The site on integration host factor, a bacterial DNA-bending protein, poses a problem of mixed chemistry: a binder has to cover a broad hydrophobic surface while accommodating the exposed backbone and arginines of the neighboring strands. Every structure here is modelled, and every verdict on binding comes from a computed score rather than a measurement.

Target sequence: MNKSELASAVAEKAGVSASSAAEVITALQEVLSTQVAKGEKVTVPGFFSLERVERAERKGRNPQTGAEMTIPGGYAAKLSAGSALKAAAKG

Starting design, a three-helix minibinder of 69 residues: MSEKEFMLFAMAEAAYIVLEMNKDAYDLREQEDDFNIIIKVLEGSDNPDLREMGKDLRKRFERKLKEAQ

In silico complex, binder last:
Amino acid sequence: MNKSELASAVAEKAGVSASSAAEVITALQEVLSTQVAKGEKVTVPGFFSLERVERAERKGRNPQTGAEMTIPGGYAAKLSAGSALKAAAKG
Amino acid sequence: MSEKEFMLFAMAEAAYIVLEMNKDAYDLREQEDDFNIIIKVLEGSDNPDLREMGKDLRKRFERKLKEAQ
């Protein structure tokens, strides 16, 4: 859907076939997913970082009701915006 | 596609991965500011495909927060 349209645009700009561009996009998704699942951090300087973090079980509040609740522990995926991206968002 | 556009695409894919991996809305709520920044940048892109990804990410993020009630 959106990926197919992106693959066509990439192929046109890069001067490659649409099928080659789609393969690169698929590989990107697999690399990001695999690295995060391994606990590896992926960093694109200035744009973002993606990593797995470990969370301890803790108490919090339900933002809809305000009631106290237990937030379960485990692994979570964390996405952080880079400084250049934050500057772009302000403008 | 320029290098900037490709990096924005990679960022959007990372956001999709975060939405998939985070089952608890509290982890997503902690990242709301970063997601809003990312979504705004995508929605403001000159590239219409990136704009559509930003709109889709906004819809999915809001839905995930509602579903975790």

Each round alters the baseline, the best design so far. Swaps are always in the binder.

The first round puts leucine in place of both Ile17 and Gln31, and the variant ranks worse. In the baseline, Ile17 rests against target Leu32 and Leu50, while Gln31 hydrogen-bonds to the backbone of target Ala77 and Leu79. A leucine side chain cannot make those bonds, a plausible cost, but the variant cannot be placed reliably and neither swap is isolated.

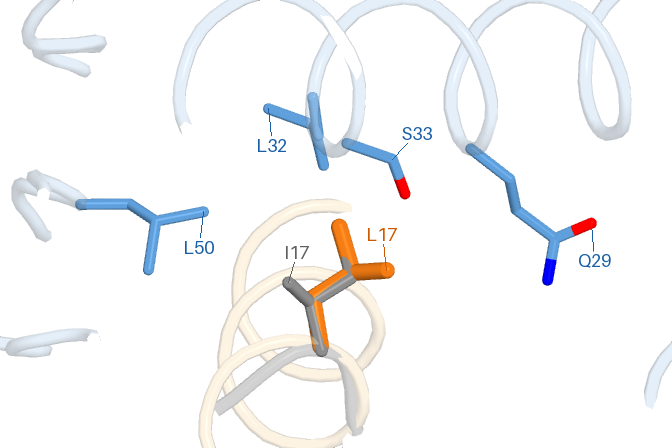
Leucine (orange) in place of Ile17 (gray), overlaid on the baseline pose, with target Gln29, Leu32, Ser33 and Leu50 in blue. Dashes in these pictures mark polar contacts in a single prediction; the text follows the consensus of the predictions, so the two can differ.

With isoleucine in place of Asp49, predicted affinity increases, and the swap is kept. The aspartate, on helix 3, only grazes target Leu6 and Ala9; isoleucine settles against both and reaches target Met1. This nonpolar patch probably suits a hydrocarbon better than a carboxylate, which is costly to strip of water.

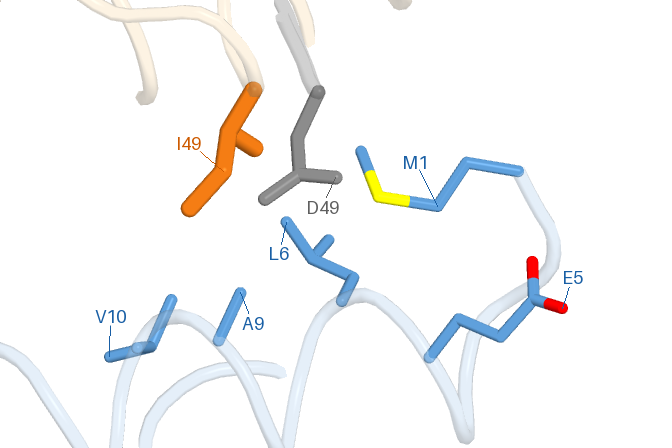
Isoleucine in place of Asp49, near target Met1, Leu6 and Ala9.

Next come isoleucine in place of Ala10 and tyrosine in place of Asp24, a pair that is superior by the score and joins the baseline. Ile10 presents more hydrocarbon from helix 1 to the same target residues, Leu28 and Phe48. In the following loop, Tyr24 lies against target Ile71 and Pro72, which aspartate hardly reached. Either could bury enough surface to offset a lost salt bridge between binder Glu30 and target Arg55.

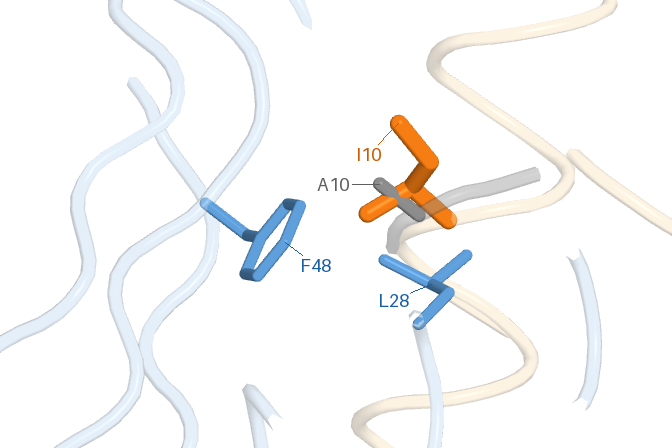
Isoleucine in place of Ala10, beside target Leu28 and Phe48.

Alanine in place of Met1 with isoleucine in place of Tyr26 ranks about the same, so the baseline stands. Neither residue at position 1 holds a steady contact. On helix 2, Ile26 still touches target Arg58 but gives up tyrosine's hydrogen bond to it and the contact with target Ile71, suggesting that these contribute little.

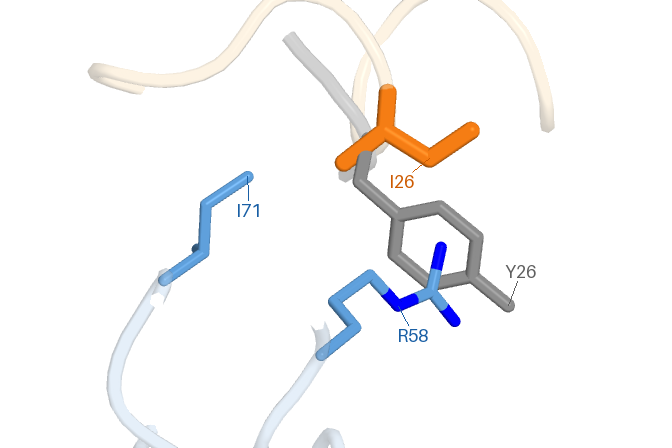
Isoleucine in place of Tyr26, with target Arg58 and Ile71.

Aspartate in place of Glu52, combined with phenylalanine in place of Leu65, is predicted to be damaging and is dropped. Both sit on helix 3, at the interface margin. Asp52 makes fuller contact with target Met1, while Phe65 loses leucine's faint touch on target Pro63. Among other shifts, binder Tyr24 leaves target Ile71, but no single cause stands out.

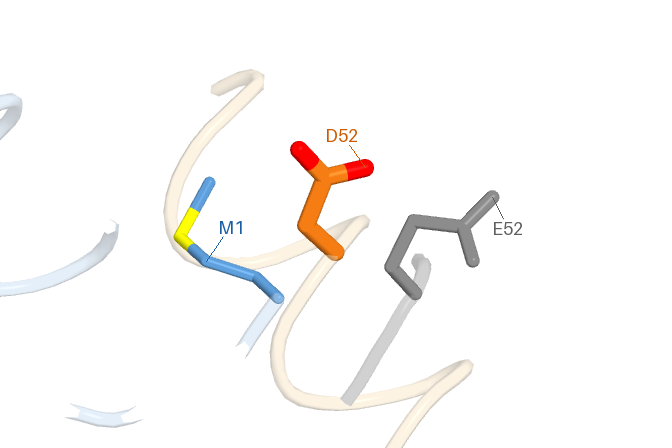
Aspartate in place of Glu52, near target Met1.

Given lysine in place of Met7, the binder is predicted to bind more tightly and becomes the baseline. Both side chains lie against target Val44 and Phe47, so the contacts do not explain the gain. Lysine may preserve the packing with its methylenes while leaving its charge in water.

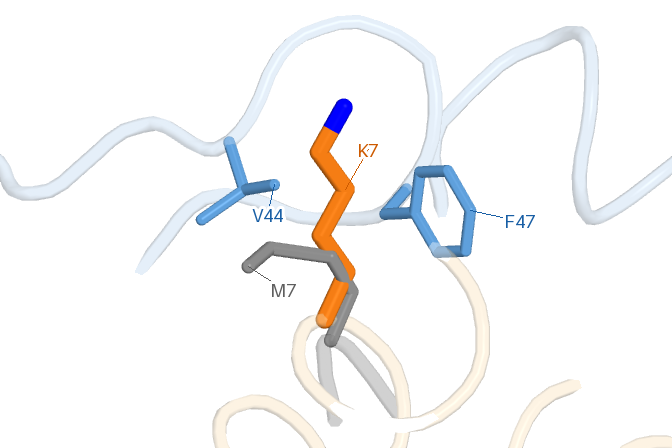
Lysine in place of Met7, beside target Val44 and Phe47.

Tyrosine in place of Ile10 and methionine in place of Ile37 together rank far worse and are discarded. The baseline's Ile10 meets target Leu28 and Phe48, and its Ile37 meets target Ala81, Leu85 and Lys86. The variant yields no trustworthy arrangement. A bulky phenol may overfill a space that accepts alanine and isoleucine, although methionine could share the blame.

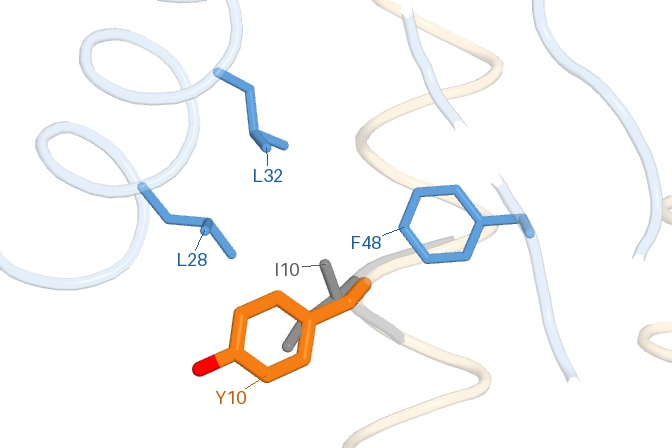
Tyrosine in place of Ile10, overlaid on the baseline pose, with target Leu28, Leu32 and Phe48.

Isoleucine in place of Lys4 plus serine in place of Asp34 is predicted to be tolerated, leaving the baseline as it is. Position 4 touches target Phe47 either way. Asp34 contacts target Ser80 and hydrogen-bonds to the backbone of target Ala81; serine bonds to that of target Leu79 instead, perhaps an even trade.

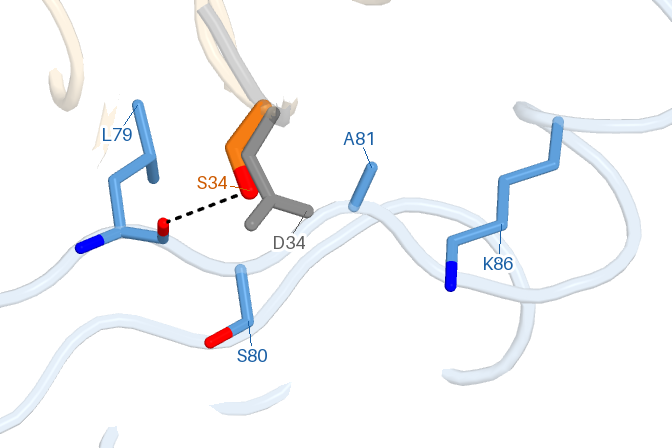
Serine in place of Asp34, near target Leu79, Ser80 and Ala81.

Glutamate in place of Tyr26 is predicted to be advantageous and is carried forward. It retains the contact with target Ile71, while salt bridges appear from binder Asp27 to target Arg58 and from binder Glu30 to target Arg55. The benefit may be indirect, with extra negative charge suiting this basic region and neighbors doing the pairing.

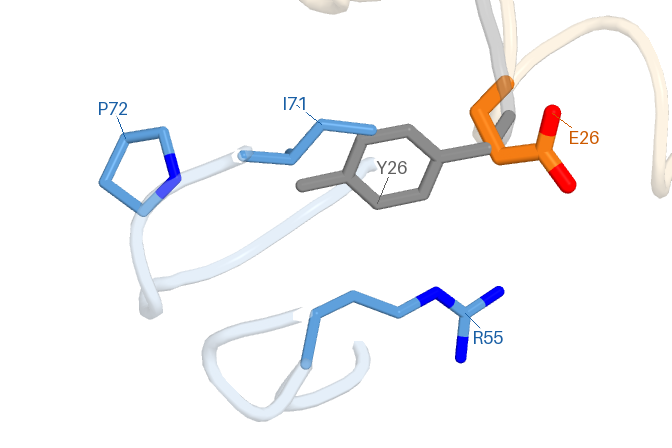
Glutamate in place of Tyr26, with target Arg55, Ile71 and Pro72.

Phenylalanine in place of Leu65 returns alone, ranks worse and is set aside. Again the glancing contact with target Pro63 disappears, which seems too little to explain the result. Still, this swap needs no accompanying change at position 52 to lower the ranking.

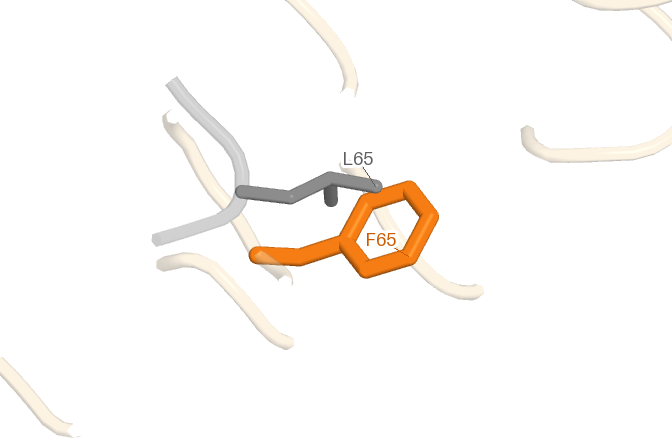
Phenylalanine in place of Leu65, with no target residue close enough to draw.

Serine in place of Ala14 leaves predicted affinity essentially unchanged and is not adopted. Like alanine, it fits against target Phe48 and Leu50, presumably because it is nearly as small.

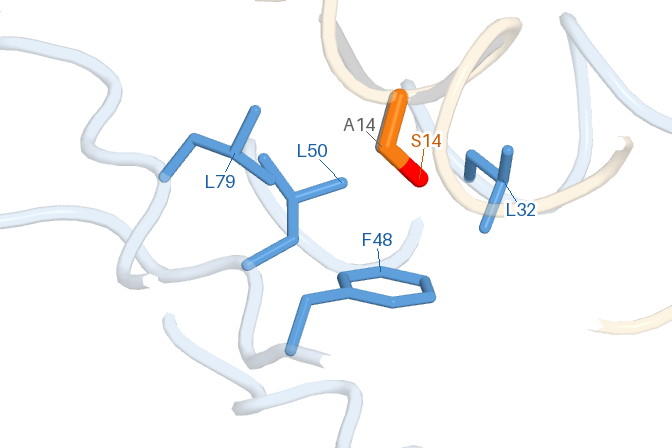
Serine in place of Ala14, among target Leu32, Phe48, Leu50 and Leu79.

A round with valine in place of Ile17 and leucine in place of Ile38 ranks better, and both are retained. Val17 keeps target Leu32 and exchanges target Gln29 for Ser33, while position 38 stays on target Leu79. Binder Glu13 and Met21 gain packing against target Gln29 and Ser33, respectively, and binder Phe35 leaves target Leu79. Helix 1 may now sit more snugly, though the credit cannot be divided between the swaps.

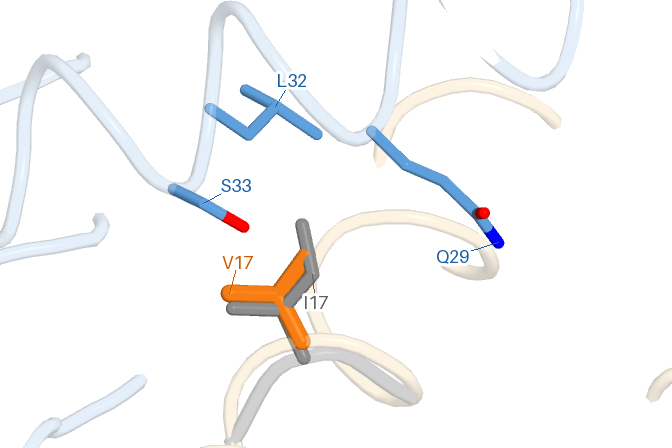
Valine in place of Ile17, beside target Gln29, Leu32 and Ser33.

With arginine in place of Phe9 and methionine in place of Glu30, predicted affinity decreases sharply, and the baseline holds. Phe9 normally nestles among target Leu6, Val10, Ile25 and Leu28, and Glu30 pairs with target Arg55. The variant's placement is uncertain, but putting charge into a hydrophobic cluster and removing a salt bridge could each be costly.

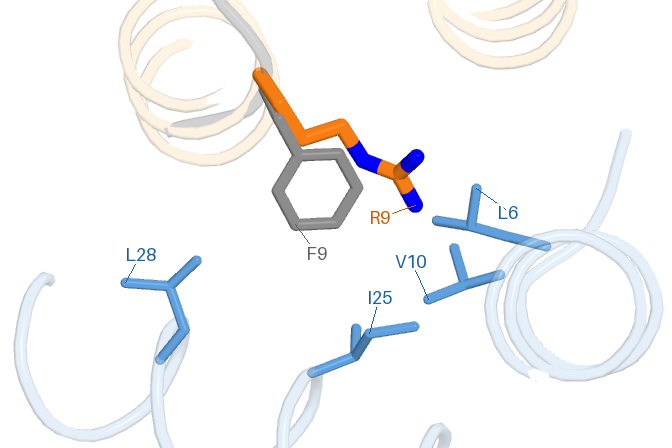
Arginine in place of Phe9, overlaid on the baseline pose, with target Leu6, Val10, Ile25 and Leu28.

Glycine in place of Glu26 is inferior by the score and is rejected. Glutamate only brushes target Ile71 in this comparison, and glycine makes no lasting contact. Losing the negative charge, or loosening the start of helix 2, may matter more than that touch.

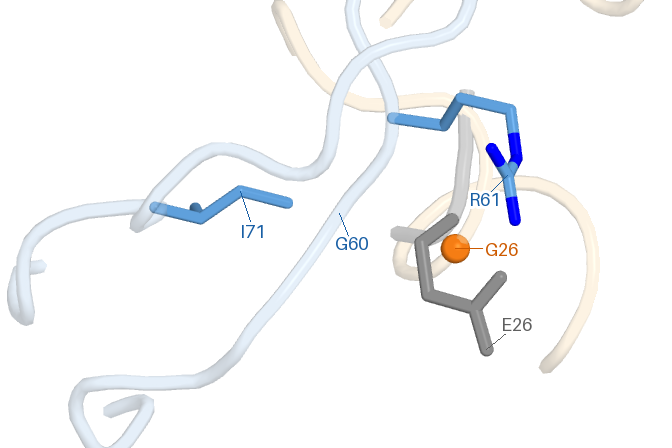
Glycine in place of Glu26, near target Gly60, Arg61 and Ile71.

The variant with glutamate in place of Lys7 is predicted to bind more weakly, so lysine stays. Target Val44 and Phe47 remain in contact, while binder Leu38 loses target Leu79 and binder Met11 gains it. Since methionine, lysine and glutamate all reach the same partners, the preference may reflect charge or subtle repacking.

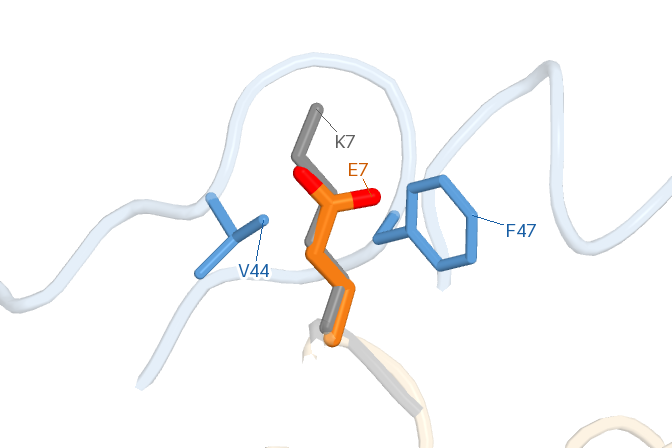
Glutamate in place of Lys7, beside target Val44 and Phe47.

Phenylalanine in place of Ile49 ranks worse and is not kept. Here isoleucine touches target Ala9 and Val10, and the ring adds target Met1 and Leu6. Wider contact need not mean better fit: the patch seems to prefer a compact hydrophobe to either a ring or an acid.

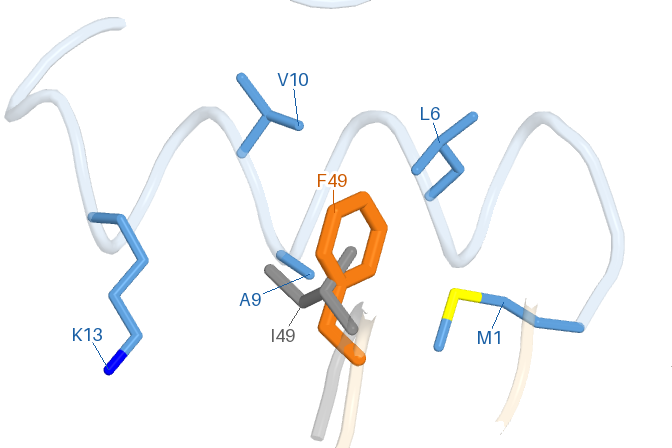
Phenylalanine in place of Ile49, with target Met1, Leu6, Ala9 and Val10.

Arginine in place of Lys4 is level by the score, and the baseline is unchanged. Both long, basic side chains lean on target Phe47, consistent with a permissive position.

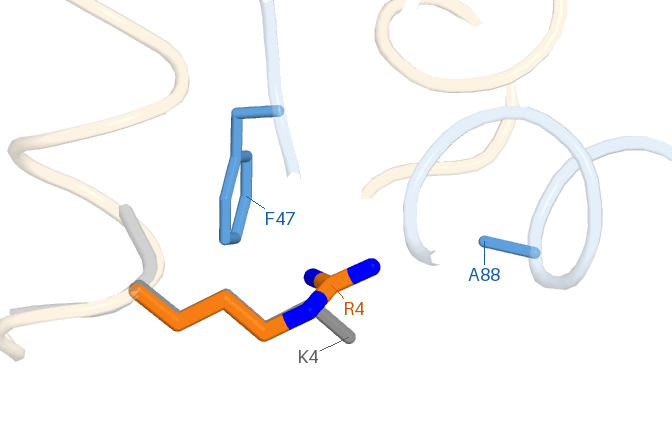
Arginine in place of Lys4, near target Phe47 and Ala88.

The best design overall carries Lys7, Ile10, Val17, Tyr24, Glu26, Leu38 and Ile49. It ranks far better than the start, and its interface is predicted with confidence.

Final sequence: MSEKEFKLFIMAEAAYVVLEMNKYAEDLREQEDDFNILIKVLEGSDNPILREMGKDLRKRFERKLKEAQ

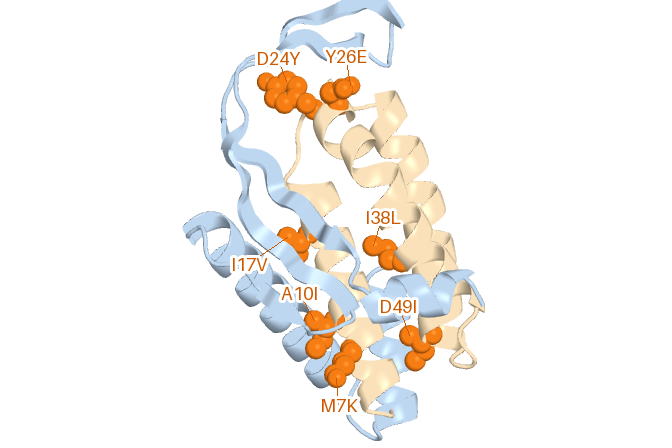
The final complex, with the target pale blue, the binder pale orange and side chains that differ from the start as orange spheres.

For this target, the predictions favor a closely fitted hydrophobic face on helix 1: Phe9 in the cluster around target Leu6 and Leu28, Ile10 and Met11 on target Phe48, a small residue at 14, and Val17 against target Leu32. Binder Ile37, Leu38 and Val41 extend that surface over target Leu79 and Leu85, Tyr24 covers target Ile71 and Pro72, and a compact aliphatic side chain suits position 49. Beside target Phe47, binder position 4 is forgiving, whereas position 7 does best with lysine among the residues tried.

On the polar side, the favored models retain hydrogen bonds from binder Asn22, Gln31 and Asp34 to the target's strand backbone, with acids at binder positions 26, 27 and 30 near target Arg55 and Arg58. The predictions disfavor acids at binder positions 7 and 49, glycine at 26, and phenylalanine at 49 or 65. They also caution against Tyr10 with Met37, Arg9 with Met30, and Leu17 with Leu31, though those binder swaps are judged only as pairs.